A nanobody against a cyanobacterial low-complexity protein

The starting design was a nanobody of 126 residues that sat with all three of its complementarity-determining regions (CDRs) against the loops of its target, a low-complexity protein from Cyanophyceae, or possibly one domain of it. Every structure and every effect on binding described here was predicted by computation, and none was measured.

Target sequence: MLELYRQGQRNFSNIDLSNAQLRSVVLIGIDLRGSTLNKADLSSANLIESNLTGANLIETNLRGALLRGANFSDADLSWANLTWSNSSNSKFIRANLSVTNFSGANLIEADFTGSIMKGSNLRGTNLRGAIFKNLRTCADTEFSGVRNLDDRTRLYLCTIASGTHPFTKNDSRQTLGCPI

Starting nanobody sequence: QVQLVESGGGLVQAGGSLRLSCAVSGRTSSVRIVGWFRQAPGKEREFVAGIALFNDFSYVADSAKGRFTISRDNAKNSVYLQMDSLKPEDTALYYCAAIRNLRDLKPWEEEKYDYWGQGTQVTVSS

The predicted pose of the binder on its target:
């Protein structure tokens, strides 16, 4: 894959990259739609403007990855590591984000419309302009230290937030500052 | 099947350090969480620390917070418990355990763990 990418190929839809070692690789604008990347190491990879729609990203390591404008719509990111990623302007529309770790990520203008966020960690993220419409759930999600979350969005999240994060043990509503 | 083998226990003086290892073998691709438990003589087994293997979520019980650190090396299929500033009260048989089924995610509850090691003894002398 990498050699063909360097030669200018961009379409790698529906390929199997499970367990692939892709740390710090440059894959700007790559098309990985429907591909299997479960347990792949993409830490510090450059995936700016990549298309990962419908991909299997279960337990994928994206720590510190450059994901600006990446499209994860309909992807399964359950148990994935997106800590300290730059995920600004990324799309997580209808994505499965169960137990996904976003701690410290840049999520400016990220779109979570219709996603599943059960047991996710958003600790210390920048949520300026982030979209949280029609979430299927955000039960058990950690929100301590989120920055730039607008009041309207906080109010909406408080209407659906419930439970306790399985690892931080913090009450989800309390981490949002929700009313009693 | 998943098998868990603990090592690194032993006798240490108070204030000392030990590093426990949990080697995970068998069908390791389905293991999501590895936890450490301990049982002192005459006491119930208690949770010490747990780690999710692929997304770096971890939790250390309050009794060990600030003194114990849990970590992993997925290339070696191993989980480590670094125990610093050991006290006589830390004397126990230490078990590692693994969760495959995440239906009800409460990693501090021993009933959630599908597989258990045989244990390694830690003895802290005054």
């Amino acid at each position: 894959m990498l050699e063909l990418y360097r030669q200018g190929q961009r379409n790698f839809s529906n390929i199997d990259l499970s367990n692939a070692q892709l740390r710090s690789v440059v894959l700007i604008g790559i098309d990985l739609r429907g591909s299997t990347l479960n347990k792949a190491d993409l830490s510090s990879a450059n995936l700016i403007e990549s298309n990962l729609t419908g991909a299997n990203l279960i337990e994928t390591n994206l720590r510190g990855a450059l994901l600006r404008g990446a499209n994860f719509s309909d992807a399964d990111l359950s148990w994935a590591n997106l800590t300290w990623s730059n995920s600004s302007n990324s799309k997580f529309i209808r994505a499965n984000l169960s137990v996904t770790n976003f701690s410290g990520a840049n999520l400016i203008e990220a779109d979570f419309t219709g996603s599943i966020m059960k047991g996710s960690n958003l600790r210390g993220t920048n949520l300026r302009g982030a979209i949280f419409k029609n979430l299927r759930t955000c039960a058990d999600t950690e929100f301590s230290g989120v920055r730039n979350l607008d009041d309207r969005t906080r109010l909406y999240l408080c209407t659906i937030a419930s439970g306790t994060h399985p690892f931080t043990k913090n009450d989800s509503r309390q981490t949002l500052g929700c009313p009693i | 099947q998943v098998q868990l083998v603990e090592s690194g226990g032993g006798l240490v003086q108070a204030g000392g350090s030990l590093r426990l290892s949990c080697a995970v073998s068998g069908r390791t691709s389905s293991v999501r969480i590895v936890g450490w438990f301990r049982q002192a003589p005459g006491k119930e087994r208690e949770f010490v620390a747990g780690i999710a293997l692929f997304n770096d979520f971890s939790y250390v019980a309050d009794s060990a917070k600030g003194r114990f650190t849990i970590s992993r090396d997925n290339a070696k299929n191993s989980v480590y418990l670094q125990m610093d500033s050991l006290k006589p009260e830390d004397t126990a048989l230490y078990y590692c355990a693994a969760i495959r089924n995440l239906r009800d995610l409460k990693p501090w509850e021993e009933e959630k763990y599908d597989y258990w090691g045989q244990g390694t003894q830690v003895t802290v002398s005054s």

Residues are numbered sequentially along each chain, without an antibody numbering scheme. In CDR1, Ser29 and Arg32 faced the target's Lys39 and Glu59, while Ile33 rested on its Trp79 and Phe167. CDR2 stretched from that same charged pair across the target's Asn81, Val99 and Asn101 to Lys169. CDR3 lay over the target's Trp79 and the loop carrying Pro166 and Phe167. Each candidate was made from the best design so far and compared with it.

The first candidate carried Asp56Ser in CDR2, where the aspartate had formed a hydrogen bond with the target's Asn81. It ranked lower, and the mutation was dropped. No reliable pose emerged, so its contacts could not be read. Serine is shorter and uncharged, and may have been a poor substitute for the carboxylate at this polar spot.

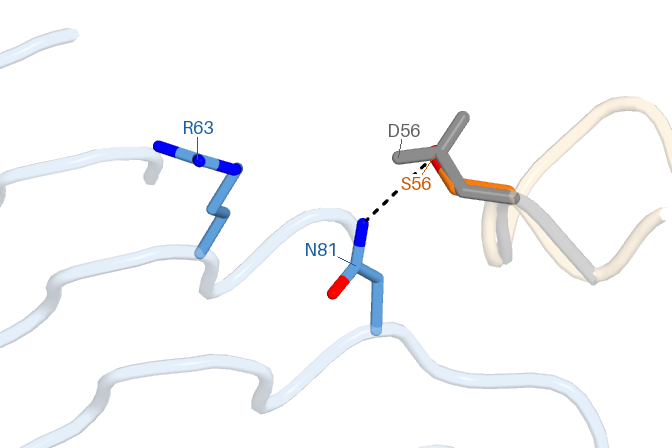
Asp56Ser near the target's Arg63 and Asn81, with the old side chain in gray, the new one in orange and target residues in blue. Here and below, any dashes link polar atoms that lie close in one sampled model; the text follows the consensus of the predictions, so the two can differ.

Phe54Leu changed a CDR2 ring that had rested against the target's Lys39 and Glu59. This candidate came out far behind in the prediction, with no dependable placement on the target. Leucine keeps the hydrophobic character but is branched where phenylalanine is flat, and that shape may have fitted badly beside the charged pair.

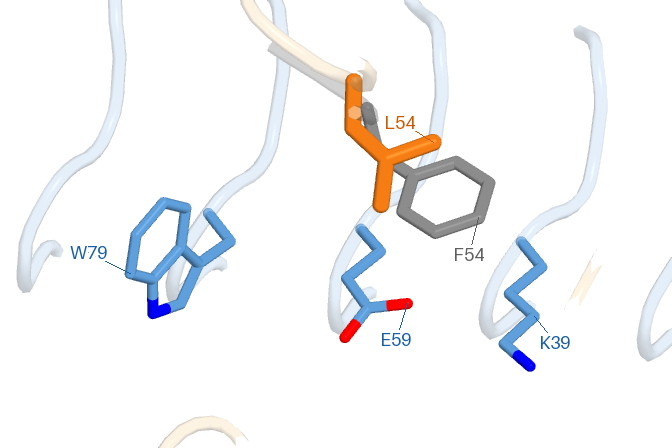
Phe54Leu with the target's Lys39, Glu59 and Trp79.

Ser58Ile and Leu105Trp were tried together. Ser58 in CDR2 had only grazed the target's Phe167, whereas Leu105 in CDR3 had leaned on Trp79 and Pro166. The pair was predicted to bind much more weakly and was set aside. Its pose was uncertain. Both mutations added bulk, and either could have crowded the interface.

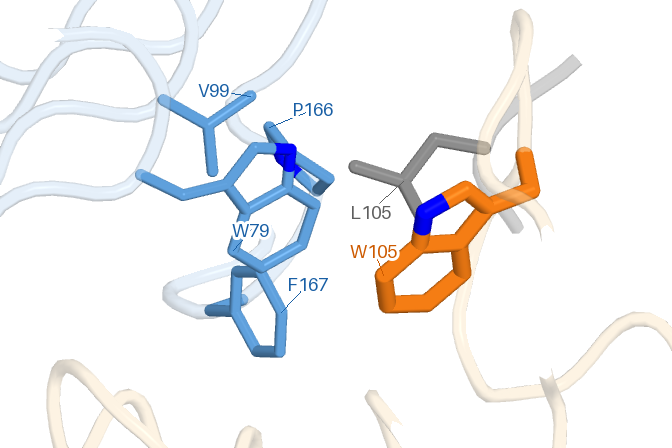
Leu105Trp among the target's Trp79, Val99, Pro166 and Phe167.

Another candidate combined Ala52Arg with Leu105Tyr, replacing a small CDR2 residue that touched the target's Phe167 and, again, the leucine on Trp79 and Pro166. It ranked far lower, leaving the starting design in place. The model offered no trustworthy arrangement to inspect. A charged guanidinium or a tyrosine hydroxyl can be costly to bury among nonpolar rings, but the two mutations could not be judged separately.

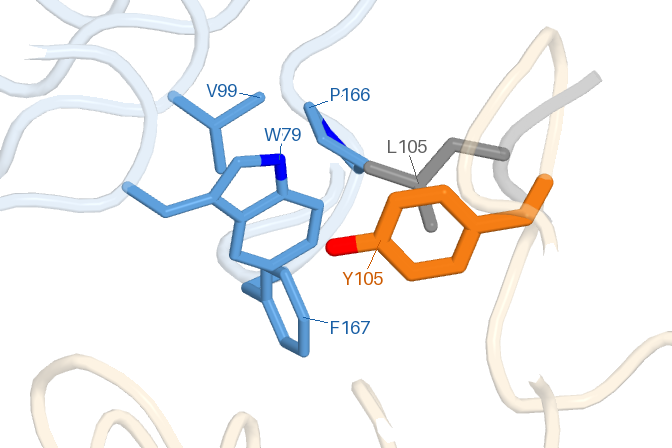
Leu105Tyr, with the variant laid onto the earlier design's pose, beside the target's Trp79, Val99, Pro166 and Phe167.

Asp56Tyr returned to the binder's hydrogen-bond partner for the target's Asn81. The prediction put this candidate far behind and again gave no firm pose. With both a small and a large neutral replacement faring worse, position 56 appeared to favor the charge or compact shape of aspartate.

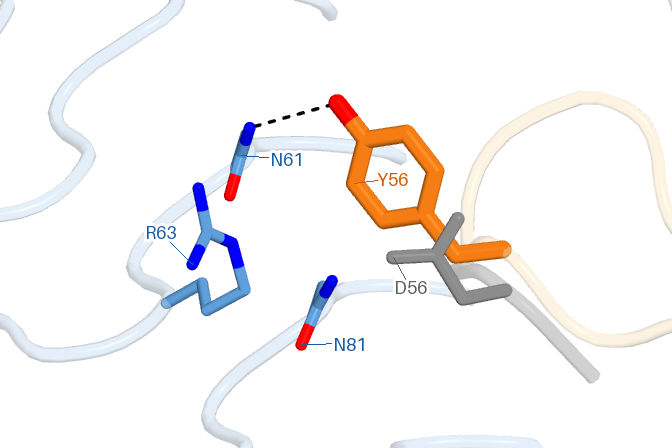
Asp56Tyr near the target's Asn61, Arg63 and Asn81.

Tyr59Phe removed the hydroxyl from a binder residue that had both lain against the target's Lys169 and hydrogen-bonded to it. Weaker binding was predicted, and tyrosine stayed. Although the pose was unresolved, the side chains differ only by that hydroxyl, which suggested that a polar tip was useful beside the lysine.

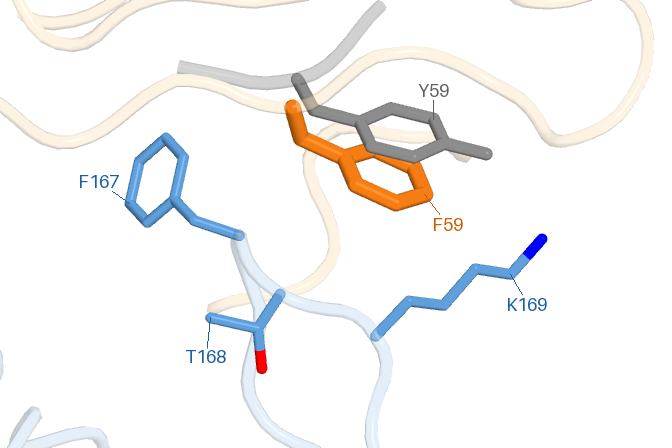
Tyr59Phe alongside the target's Phe167, Thr168 and Lys169.

Phe57Met altered a CDR2 residue nestled among the target's Val99, Asn101, Asn121, His165 and Phe167. It came out ahead in the prediction and became the best design so far. Methionine kept all of those neighbors, and the binder's Tyr59 now reached Phe167 as well. A flexible side chain probably followed this uneven, partly polar surface more easily than a rigid ring had.

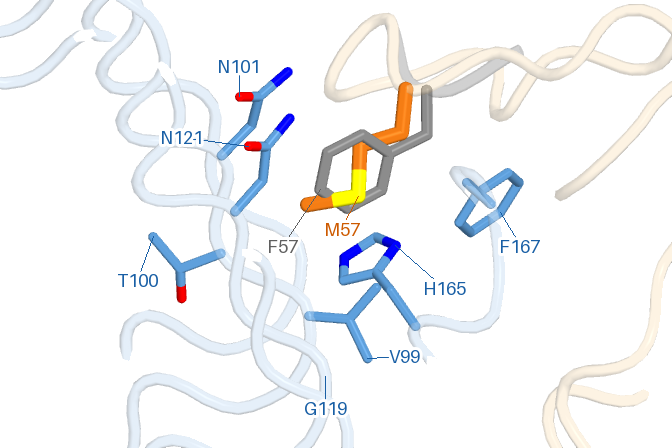
Phe57Met amid the target's Val99, Thr100, Asn101, Gly119, Asn121, His165 and Phe167.

On that background, Ile33Met changed a CDR1 residue that sat against the target's Phe167. The candidate ranked lower and was not kept. Methionine still touched Phe167, but the binder's Ala52 lost contact with the target's Trp79. The stiffer, branched isoleucine may have held the neighboring residues in a better arrangement against the two rings.

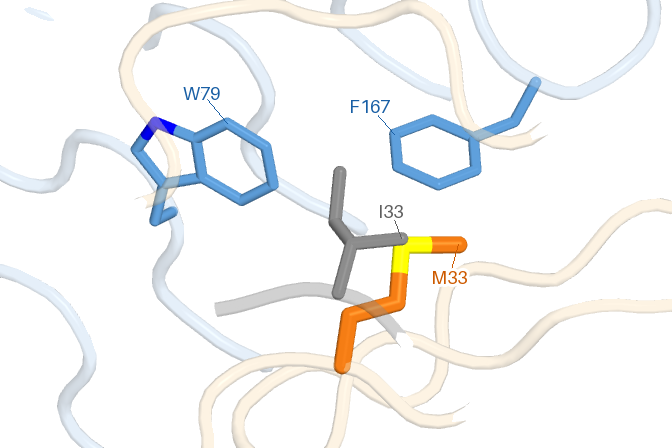
Ile33Met beside the target's Trp79 and Phe167.

Arg32Lys and Phe54Ala came as a pair. Arg32 had formed a salt bridge with the target's Glu59 while lying near the like charge of Lys39, and Phe54 had touched both. This candidate was predicted to bind more tightly, and both mutations were carried forward. Lys32 kept the salt bridge and remained near Lys39, Ala54 touched only Glu59, and the hydrogen bond from the binder's Asp56 to Asn81 disappeared. Those contacts did not explain the gain, and neither mutation could be credited alone. Still, the ring at position 54 was evidently dispensable in this setting, so the earlier leucine result may have reflected an awkward shape more than a lost contact.

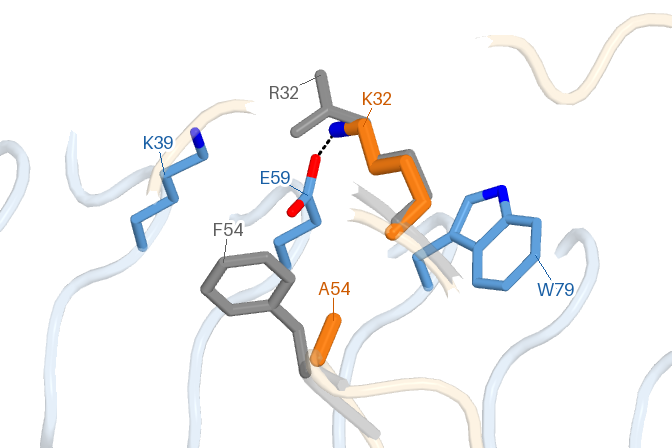
Phe54Ala and Arg32Lys with the target's Lys39, Glu59 and Trp79.

Lys106Arg exchanged one positive residue for another at a CDR3 position that then had no consistent contact with the target. The ranking hardly moved, and lysine was retained. Arginine found no lasting partner either, as might be expected of a conservative change away from the target's surface.

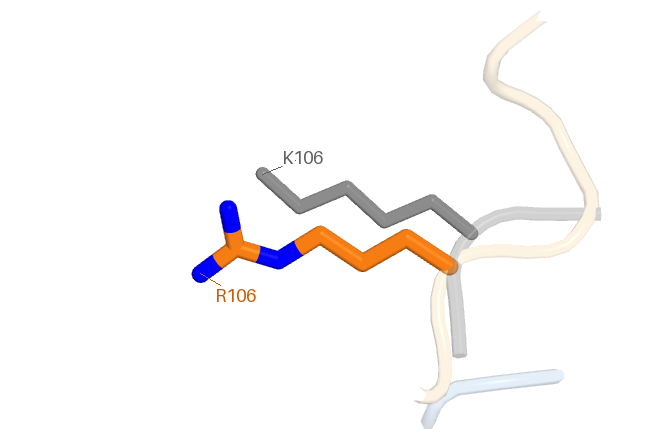
Lys106Arg, with no target residue near enough to be drawn.

Ala52Leu and Leu102Tyr enlarged two binder residues, the first touching the target's Trp79 and Phe167 and the second Trp79 alone. The candidate came out about level, and neither mutation was adopted. Leu52 kept both aromatic neighbors, while Tyr102 stayed on Trp79 and added a hydrogen bond to Glu59. Elsewhere, the binder's Asp56 and the backbone of Asn55 bonded to Asn81, and Tyr59 touched Thr168, but Ser29 lost its backbone hydrogen bond to Lys39. The new contacts brought no net predicted benefit. Position 52 could apparently accept a larger nonpolar group, at least in this pairing.

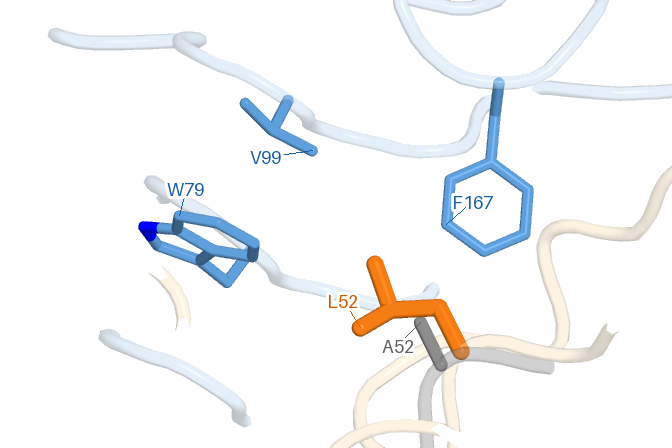
Ala52Leu next to the target's Trp79, Val99 and Phe167.

Pro107Val replaced a CDR3 proline that lay on the target's Phe167. It ranked higher and became the best design so far. Valine preserved that contact and formed a backbone-to-backbone hydrogen bond with the target's Pro166. The binder's Trp108 gained contact with Phe167 and Tyr59 with Thr168, although Leu105 drew away from Trp79 and Pro166. Proline has no backbone NH to donate, so the likely advantage was that valine supplied one while keeping a compact nonpolar side chain.

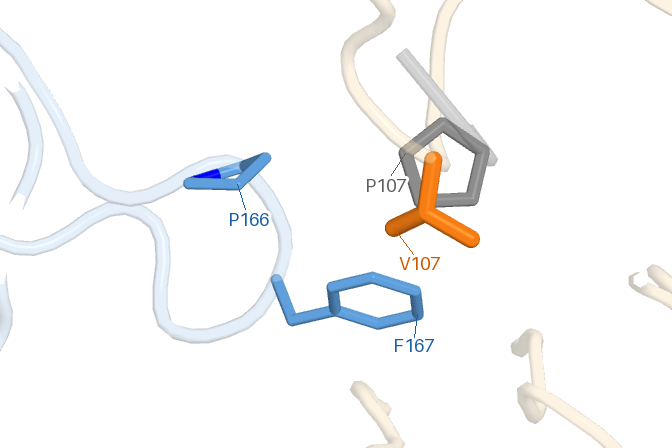
Pro107Val against the target's Pro166 and Phe167.

Asp104Asn and Trp108Tyr were then combined in CDR3. Asp104 had made a salt bridge with the target's Lys118, and Trp108 had covered Pro166, Phe167 and Lys169. Predicted binding was about the same, and the pair was left out. Asn104 had no stable partner, and Tyr108 kept Phe167 and Lys169 but not Pro166. The binder's Leu105 settled onto Trp79 and Phe167 and the Asn55 backbone bonded to Asn81, while Ser29 lost its bond to Lys39 and Lys32 packed less closely on Glu59. The gains and losses may have balanced.

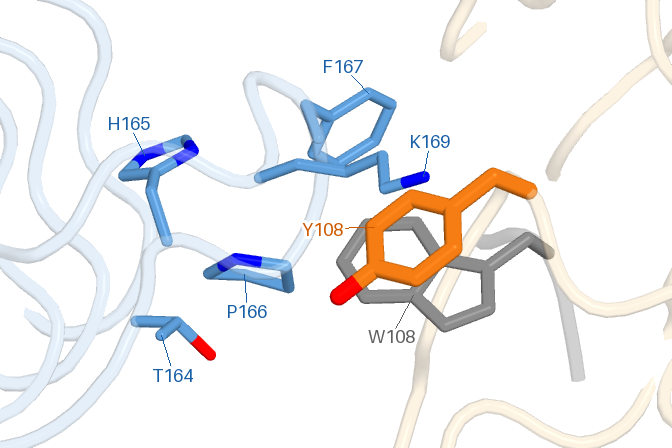
Trp108Tyr by the target's Thr164, His165, Pro166, Phe167 and Lys169.

Leu102Glu and Leu105Phe changed two CDR3 leucines, the former resting on the target's Trp79 and the latter now only brushing Pro166. The prediction placed this candidate ahead, and both mutations were kept. Glu102 remained on Trp79, and Phe105 lay against Trp79, Pro166 and Phe167 together. The binder's Lys32 also reached Trp79 and was no longer close to Lys39, while Met57 lost His165. A plain ring bridging the nonpolar patch was a plausible source of the gain, though it was not tested alone. The earlier tryptophan and tyrosine at position 105 had come with other mutations and before Val107, so they were not direct comparisons.

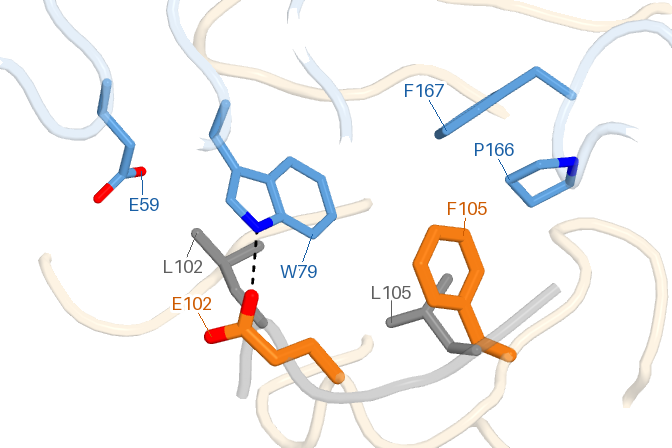
Leu105Phe and Leu102Glu with the target's Glu59, Trp79, Pro166 and Phe167.

Asp104Ser tested, by itself, the binder residue that formed a salt bridge with the target's Lys118. It ranked neither clearly higher nor lower, and aspartate stayed. Serine made no persistent contact. Together with the asparagine result, this suggested that the salt bridge contributed little, as is common when water competes for both charges.

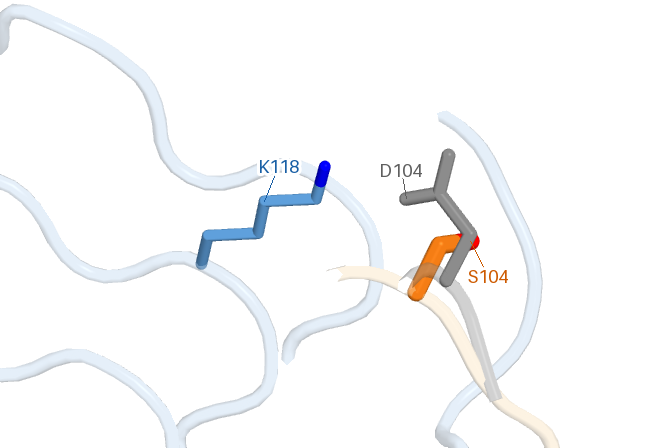
Asp104Ser near the target's Lys118.

Glu102Ser shortened the CDR3 side chain lying on the target's Trp79. The candidate finished roughly even in the prediction and was not taken up. Serine no longer held contact with the target, so glutamate seemed to matter little here. That pointed to Phe105 as the likelier contributor to the earlier paired gain.

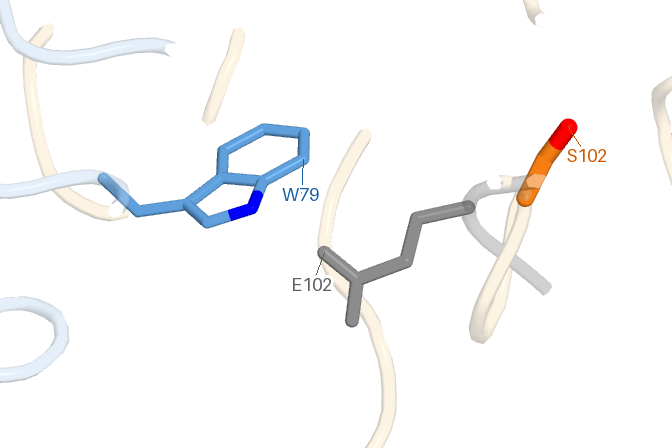
Glu102Ser beside the target's Trp79.

The best design overall carried Arg32Lys, Phe54Ala, Phe57Met, Leu102Glu, Leu105Phe and Pro107Val. It ranked far higher than the starting design, and its interface was predicted with confidence. In this model the binder's Lys106, earlier without a partner, formed a salt bridge with the target's Asp140, bonded to the backbone of Thr164 and touched Pro166.

Final nanobody sequence: QVQLVESGGGLVQAGGSLRLSCAVSGRTSSVKIVGWFRQAPGKEREFVAGIALANDMSYVADSAKGRFTISRDNAKNSVYLQMDSLKPEDTALYYCAAIRNERDFKVWEEEKYDYWGQGTQVTVSS

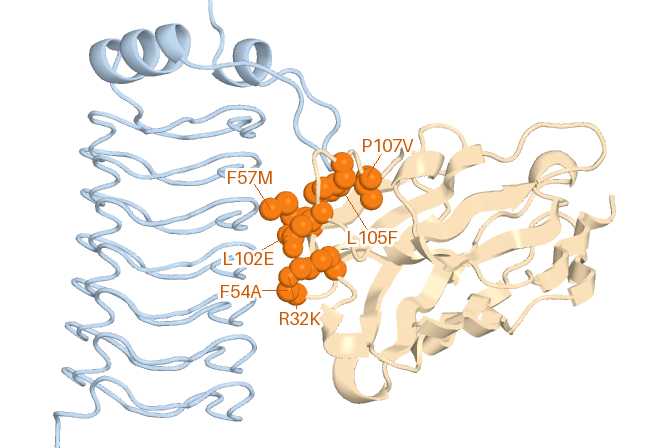
The whole final complex, with the target in pale blue, the binder in pale orange and the side chains that differ from the start as orange spheres.

Taken together, the predictions favored nonpolar cover for the target's Trp79, Pro166 and Phe167, supplied by a branched Ile33, a nonpolar residue at 52, Phe105 and a ring at 108. Beside these they favored valine at 107, whose backbone could bond to Pro166, and flexible methionine at 57 against Val99, Asn101 and Asn121. Around that center, the favored binder kept Asn55 bonded to the target's backbone, aspartate at 56, tyrosine at 59 beside Lys169, and a positive residue at 32 for Glu59, with lysine there accompanied by alanine at 54. Positions 102 and 104 were tolerant, and arginine served as well as lysine at 106 when tried. The predictions argued against methionine at 33, leucine at 54, serine or tyrosine at 56 and phenylalanine at 59, and against the pairings of Ile58 with Trp105 and of Arg52 with Tyr105.